# Tuning a minibinder against a Spirochaetia effector domain

One arginine stands out at this site, a long, positively charged side chain in a loop beside a largely nonpolar patch. It belongs to the target, a SMODS-associating 2TM beta-strand rich effector domain-containing protein from Spirochaetia, possibly represented here by a single domain.

Target sequence: MIRHSTFIKHDGIAYGINHFFHILCALFSLFLIWGLSENLSDGVPLGTMPHIPVLLLLSLAGSVYRDTWYFNTQSNTITSVYGFAWICKRETFSFSDVEQLEITHFVRGSSDKEAKPTRRRLKAMLVFSLKLKDDQIRSIEIMPEKTSGGRTESAMQAIGAVTGLPLYMDRPRDLDLNVSYKDL

Starting binder: SEERERERREKLEILWDLRESNERILEYIERILREAAGEGSIMVDFLVFHFDLPLDIIFHVVARILF

Predicted starting complex, target first:
């Protein structure tokens, strides 16, 4: 559902939340405000509809949710900003501290113990990360592989083209995900 | 570094369990709504999407807190 998009800037490239997500959250908030207003004007007590205020709160939070990675090629820095509206955590890295941008896949162990198959069953998670030279890893984006649909790989390639940072993918060949993950 | 790799794997397993729980909740909600409104109703798709949104926000927030 939440998806990041690349945004070309004059001084680099940003990887942040798609504007459609914020617009969608804002529209849901307006719809819920309208519905709540109609119920209150008809005399319906708020206590009989607790799900509306809860969903409204979550939609409003989503409309101001921030999760952005700025890759500035003029200052050679990477800035991560995440949080809600004015309450945000900011972290900055130098390009010189970065070993590589990487995409890896995480697969949980055997699923033979699972008794209830479902159409929505998670097969793998795609993990887009920033690997630092001091062996620290910061996660840029984590999502089900099916949801990515190749867009995350394309975004990393675009970021690499603009920044010149090294890139790594653990499944360019489908040979051995566990071996690649171990080597990390 | 082995400790860091073990911690990373544990965090990814937490996210895996959270995602699986979200999908089970949505599947349950969808089943209930289709029983009430019918298989092809656009209303069912709209309502499921409305519940999917907060669950997806929760997943992304937990992912950023853990990492």
């Amino acid at each position: 559902m939440i998806r990041h998009s690349t945004f070309i800037k004059h001084d680099g490239i940003a990887y942040g939340i798609n504007h459609f997500f914020h617009i969608l959250c804002a529209l849901f908030s307006l719809f819920l405000i309208w519905g709540l207003s109609e119920n209150l004007s008809d005399g319906v007590p708020l206590g009989t509809m607790p799900h509306i205020p809860v969903l409204l709160l979550l939609s409003l939070a989503g409309s101001v949710y921030r999760d952005t990675w700025y890759f500035n090629t003029q200052s050679n820095t990477i800035t991560s900003v995440y949080g809600f509206a004015w309450i945000c955590k900011r972290e900055t890295f130098s390009f010189s501290d970065v070993e590589q941008l990487e995409i890896t896949h995480f697969v949980r162990g055997s699923s033979d113990k699972e008794a209830k198959p479902t159409r929505r069953r998670l097969k793998a998670m795609l993990v887009f990360s920033l690997k630092l030279k001091d062996d620290q890893i910061r996660s840029i984006e984590i999502m089900p592989e099916k949801t990515s649909g190749g867009r995350t790989e394309s975004a990393m390639q675009a970021i690499g083209a603009v920044t010149g940072l090294p890139l790594y993918m653990d499944r360019p060949r489908d040979l051995d995900l566990n071996v690649s993950y171990k080597d990390l | 570094s082995e400790e860091r790799e073990r911690e990373r794997r544990e965090k990814l397993e937490i996210l895996w369990d959270l995602r699986e729980s979200n999908e089970r909740i949505l599947e349950y909600i969808e089943r209930i709504l289709r029983e009430a409104a019918g298989e092809g109703s656009i209303m069912v798709d709209f309502l499921v999407f409305h519940f999917d949104l907060p669950l997806d926000i929760i997943f992304h927030v937990v992912a950023r807190i853990l990492f």

That arginine is the target's R108. The 67-residue binder lays its first helix near it, across the target's F106 and M125. Its second helix runs from the target's helical F21 and F28 toward the strand residues Y65 and I142. All structures and outcomes here are model predictions, with no experiment behind them.

Mutations are always in the binder. Each variant is compared with the parent sequence, meaning the best design so far.

## 1. P54→L

This mutation is predicted to be tolerated. Leucine rests against the target's L58 just as proline does, so the larger side chain finds no new partner. The starting design remains the parent sequence.

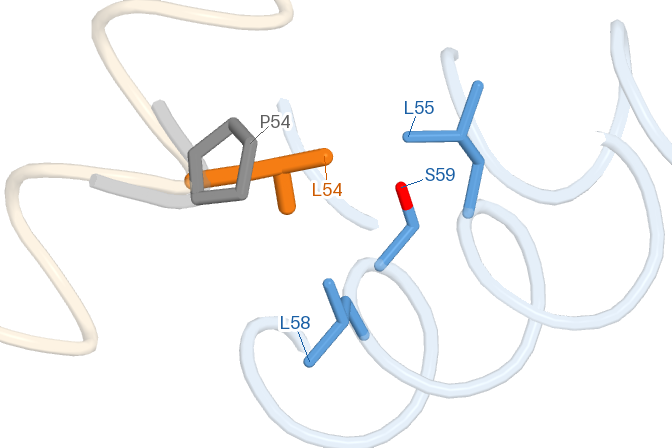
P54→L beside the target's L55, L58 and S59, with the old side chain gray, the new one orange and target residues blue. Throughout, dashed lines are the polar contacts of just the one model drawn; a bond that most other predictions lack is treated as absent in the text.

## 2. W16→S and F46→I

The predicted effect is negative. Tryptophan spreads its rings across the target's F106 to R108 and L122 to M125, whereas serine reaches only R108. Isoleucine at 46 also largely lets go of the target's F28. Losing the broad tryptophan surface is a plausible cause, though the pair cannot be separated.

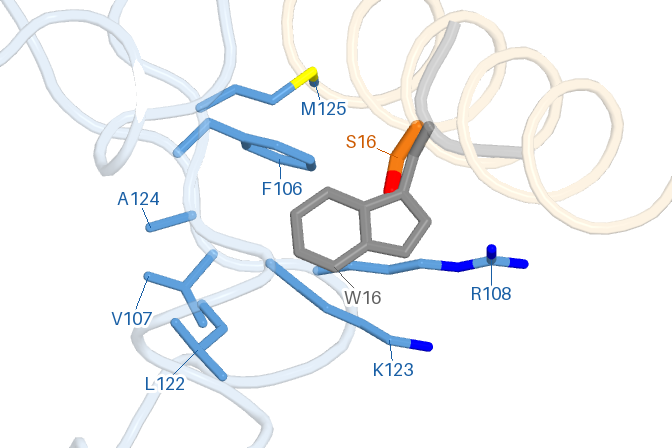
W16→S among the target's F106 to R108 and L122 to M125.

## 3. L53→Y and I57→L

Computed binding holds level. Tyrosine at 53 keeps the target's F21 but exchanges C25 and F28 for L24. Leucine at 57 leaves F21 for the target's I2, A61 and Y65. The nonpolar contacts are rearranged without a net benefit, and neither mutation is kept.

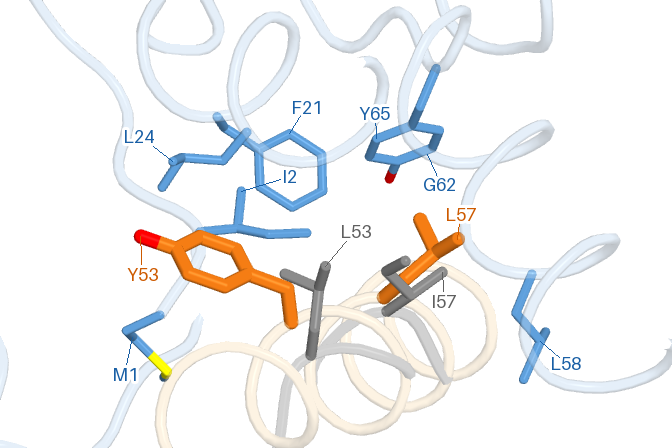
L53→Y and I57→L near the target's I2, F21, L24 and Y65.

## 4. R4→E

The charge reversal is predicted to be harmless. Arginine donates a hydrogen bond to the backbone of the target's D134, while glutamate only grazes D135. That bond appears dispensable, although a new salt bridge from the binder's E13 to the target's R108 may compensate.

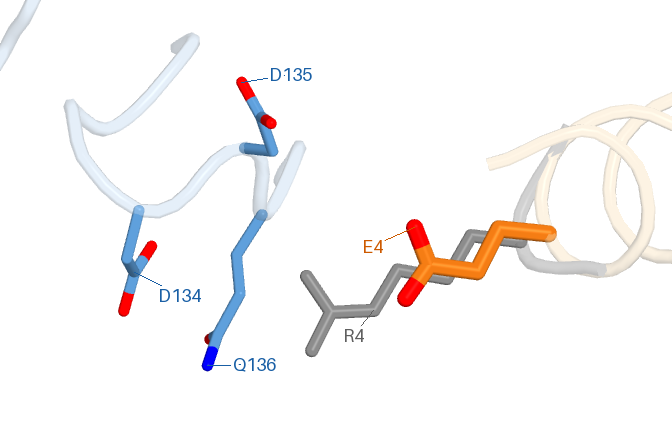
R4→E next to the target's D134, D135 and Q136.

## 5. D17→E

Predicted binding is essentially unchanged. Both acids form a salt bridge with the target's R108, and the longer glutamate also leans against it. Either length seems to serve, and the parent sequence keeps aspartate.

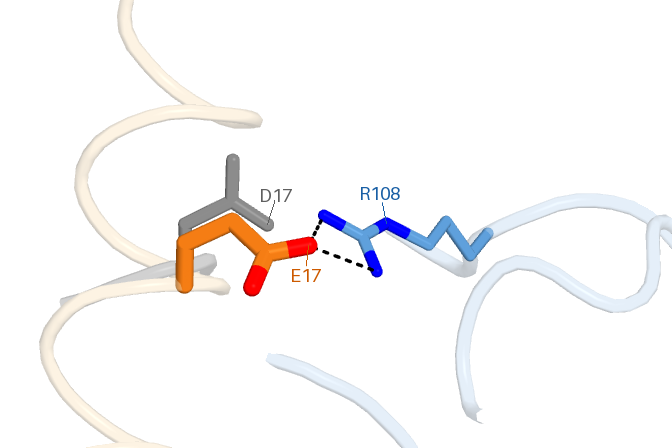
D17→E facing the target's R108.

## 6. R4→Y, F46→L and D56→F

This variant is predicted to bind more weakly. Aspartate at 56 hydrogen-bonds to the backbone of the target's M1 and I2; phenylalanine touches I2 but cannot make those bonds. Tyrosine at 4 trades the bond to the target's D134 for contact with I137, and leucine at 46 scarcely reaches F28. Both variants that replace F46 have fared worse, but other mutations accompany it each time.

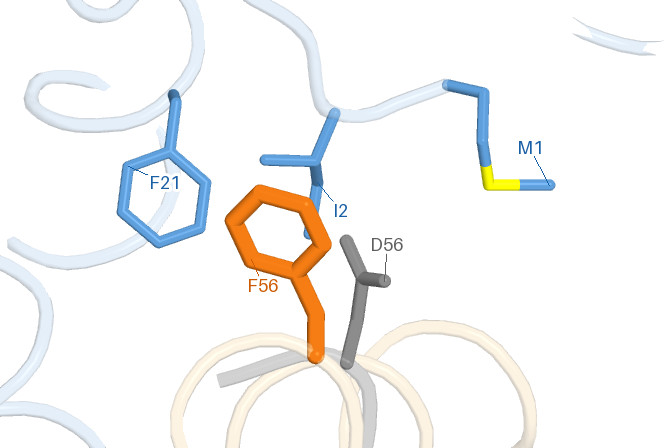
D56→F beside the target's M1, I2 and F21.

## 7. R8→N and R64→A

Computed binding goes down. The binder's R64 forms a salt bridge with the target's D67, hydrogen-bonds to S80 and lies against W69 and Y82. Alanine retains only Y82. Asparagine at 8 loses a hydrogen bond to the target's S129 and most of its contact with I137. R64 looks like the greater loss, since arginine suits a pocket combining an acid with aromatic rings, but this is an inference.

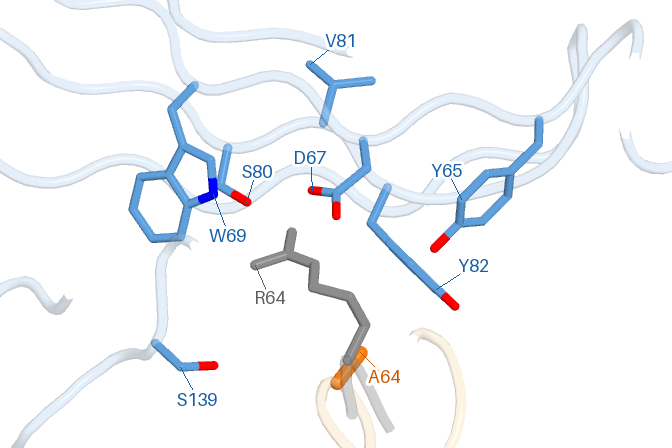
R64→A near the target's D67, W69, S80 and Y82.

## 8. I57→L and F67→Y

The pair is predicted to be advantageous. Leucine at 57 moves from the target's F21 to I2, A61, G62 and Y65. Tyrosine at 67 keeps the target's S139 and I142 and adds V127 and I137, while the binder's S1 and R8 gain hydrogen bonds to the target's D135. I57→L brought no net gain alongside L53→Y, so its share is uncertain. Both mutations enter the parent sequence.

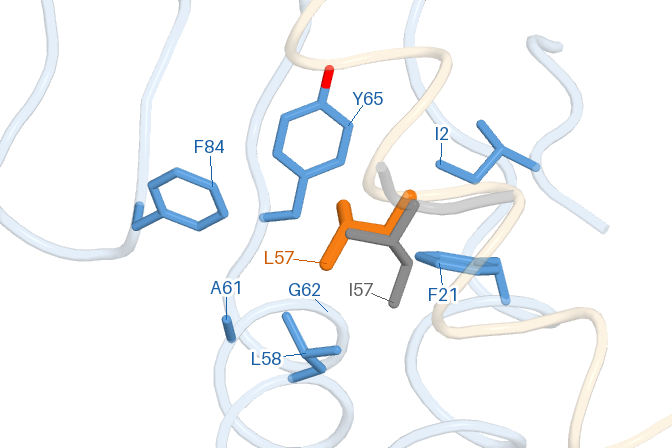
I57→L among the target's I2, F21, A61, G62 and Y65.

## 9. W16→F, H60→N and Y67→V

Together these are predicted to be tolerated. Phenylalanine at 16 covers most of the tryptophan's footprint, missing the target's V107 and A124, which suggests that a smaller ring can do the job. Asparagine at 60 adds the target's Y65 to I2, and valine at 67 gives up V127 and I137. None is carried forward.

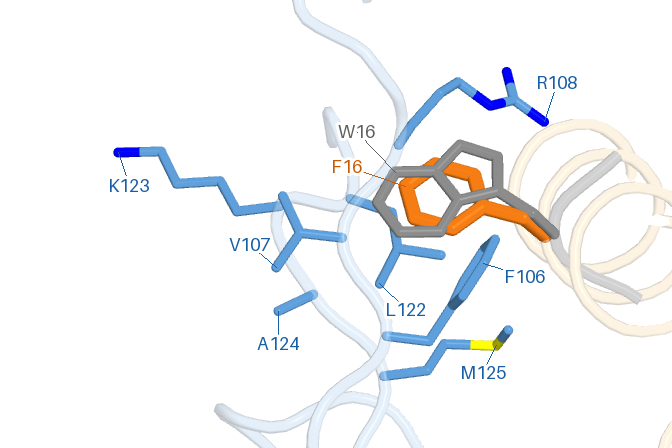
W16→F against the target's F106, R108, L122, K123 and M125.

## 10. L53→M

The predicted effect is neutral. In the current parent sequence, leucine touches the target's F21 and L24. Flexible methionine keeps F21 and replaces L24 with M1, C25, F28 and S59. A longer list of neighbours does not necessarily mean a better fit, and leucine stays.

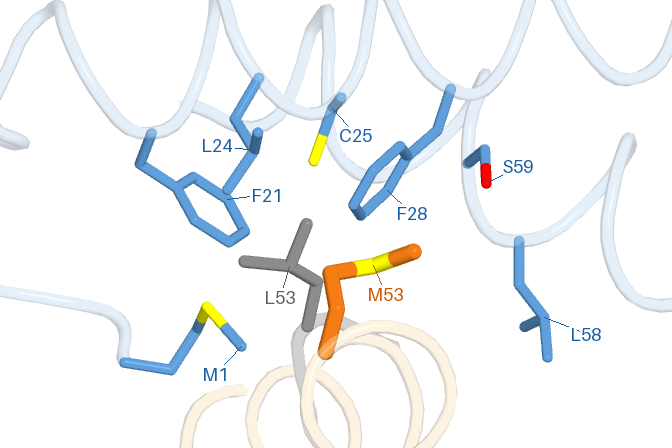
L53→M near the target's F21, L24, C25 and F28.

## 11. L12→F, E20→N and D52→T

This combination is predicted to be severely damaging. Phenylalanine at 12 adds the target's V127 to F106 and M125. Asparagine at 20 loses the target's L122, and threonine at 52 loses an already faint contact with M1. The binder's S1, R4 and R8 also shed polar links to the target's D135. The bulkier ring might displace the first helix, but the contacts do not identify a culprit.

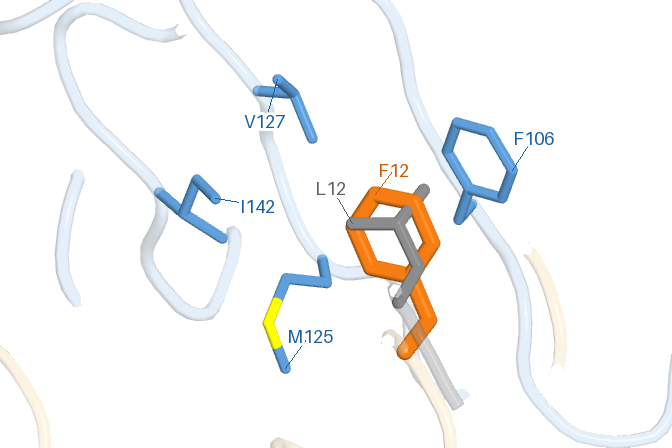
L12→F beside the target's F106, M125, V127 and I142.

## 12. E20→M and E30→Q

These mutations are predicted to be harmless. E20 touches the target's L122 and E30 forms salt bridges with R119 and R120, yet neither replacement holds a steady contact. Those interactions seem to matter little, so losing L122 at position 20 is unlikely to explain variant 11 alone. The parent sequence is unchanged.

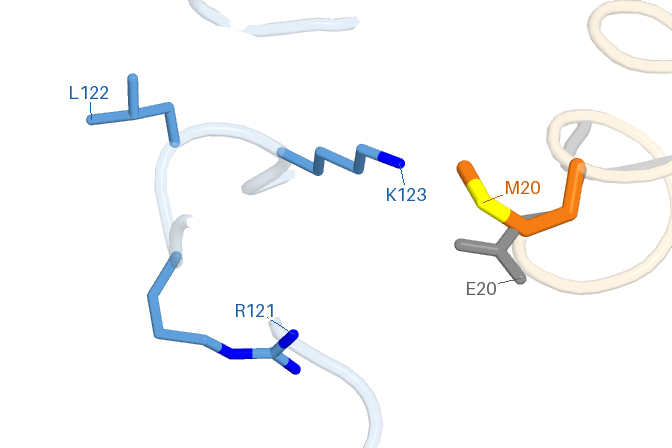
E20→M near the target's R121, L122 and K123.

## 13. F59→H

Computed binding goes down sharply. Phenylalanine sits against the target's I142, which histidine only brushes, and the binder's polar links to the target's D135 disappear too. Because this is a single mutation, the loss traces to position 59. A smaller, polar ring is probably a poor partner for the nonpolar isoleucine.

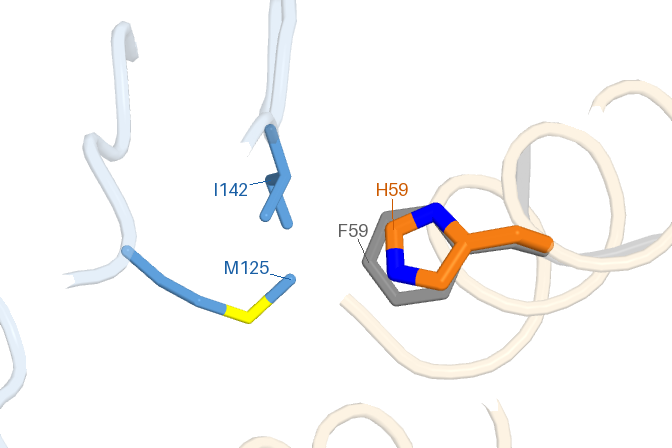
F59→H beside the target's M125 and I142.

## 14. P54→L

On the current parent sequence, this mutation is predicted to be helpful. Proline touches the target's L55 and L58; leucine touches L58 and S59, and the binder's M43 gains the target's F31. Leucine generally suits a helix better than proline and may help this one settle. The same mutation was neutral in variant 1, so its value apparently depends on L57, Y67 or both. It is carried forward.

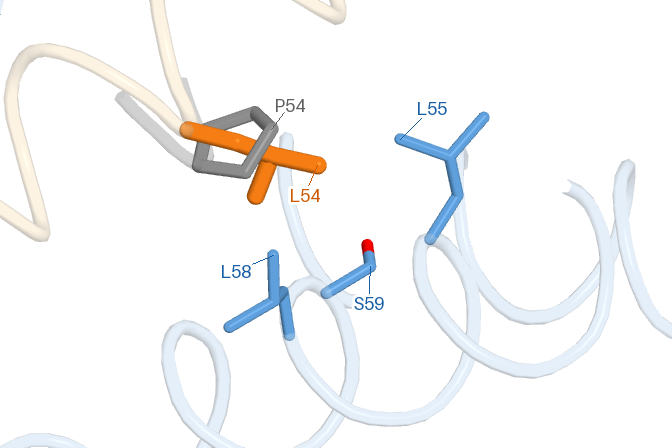
P54→L next to the target's L55, L58 and S59.

## 15. R8→H, H60→N and Y67→Q

The variant is predicted to bind more tightly. Glutamine at 67 gives up the target's V127, I137 and I142, but lies along R138 and S139 and hydrogen-bonds to the S139 backbone. Histidine at 8 keeps the target's I137 without the bond to D135, and asparagine at 60 shifts from I2 to Y65. An amide is well suited to pairing with exposed strand backbone, though no mutation here is tested alone. All three join the parent sequence.

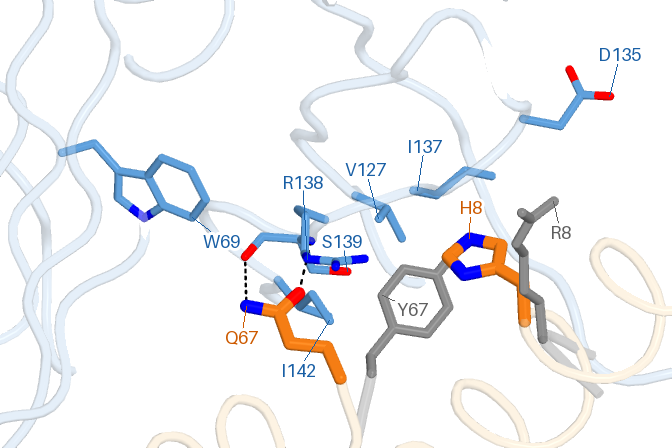
Y67→Q and R8→H near the target's D135, I137, R138 and S139.

## 16. V61→I

Predicted binding stays about the same. Valine touches the target's Y65, whereas isoleucine reaches F84 instead. One aromatic neighbour replaces another, and valine is retained.

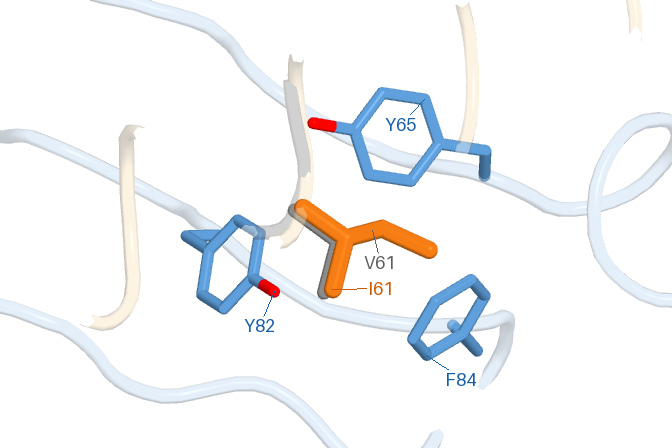
V61→I among the target's Y65, Y82 and F84.

## What the target wants from a binder

The best design is variant 15, predicted to bind far more tightly than the start. It carries R8→H, P54→L, I57→L, H60→N and F67→Q, the last by way of tyrosine.

Final binder: SEEREREHREKLEILWDLRESNERILEYIERILREAAGEGSIMVDFLVFHFDLLLDLIFNVVARILQ

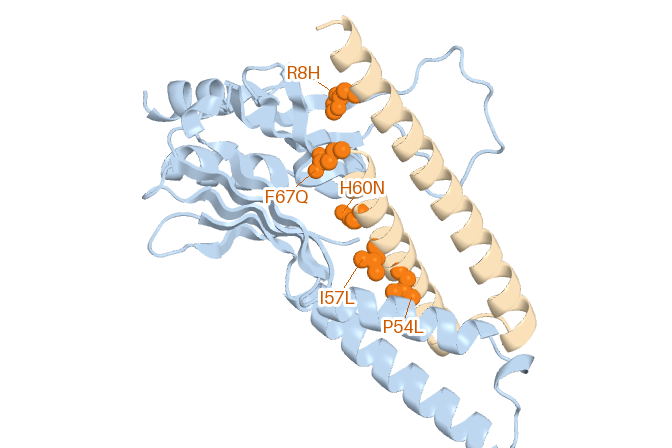
The final complex, with the target pale blue, the binder pale orange and side chains that differ from the start as orange spheres.

On the binder's first helix, the predictions favor an aromatic residue at 16, tryptophan or phenylalanine, over the target's F106 and M125, with leucine at 12 alongside. Either acid at 17 can pair with the target's R108. Positions 4, 20 and 30 appear more forgiving.

On the second helix, the clearest predicted preference is phenylalanine at 59 against the target's I142. Leucines at 54 and 57 suit the target's helical surface around L58 and G62, and position 53 accepts several large side chains. The favored polar contacts are D56 to the target's N-terminal backbone, R64 to its D67 and S80, and Q67 to its S139 backbone, each judged only within combined mutations.

The predictions argue most directly against histidine at 59. They also discourage stripping positions 16 or 64 down to small side chains, replacing F46 or D56, and combining F12, N20 and T52, although the blame within those variants remains unresolved.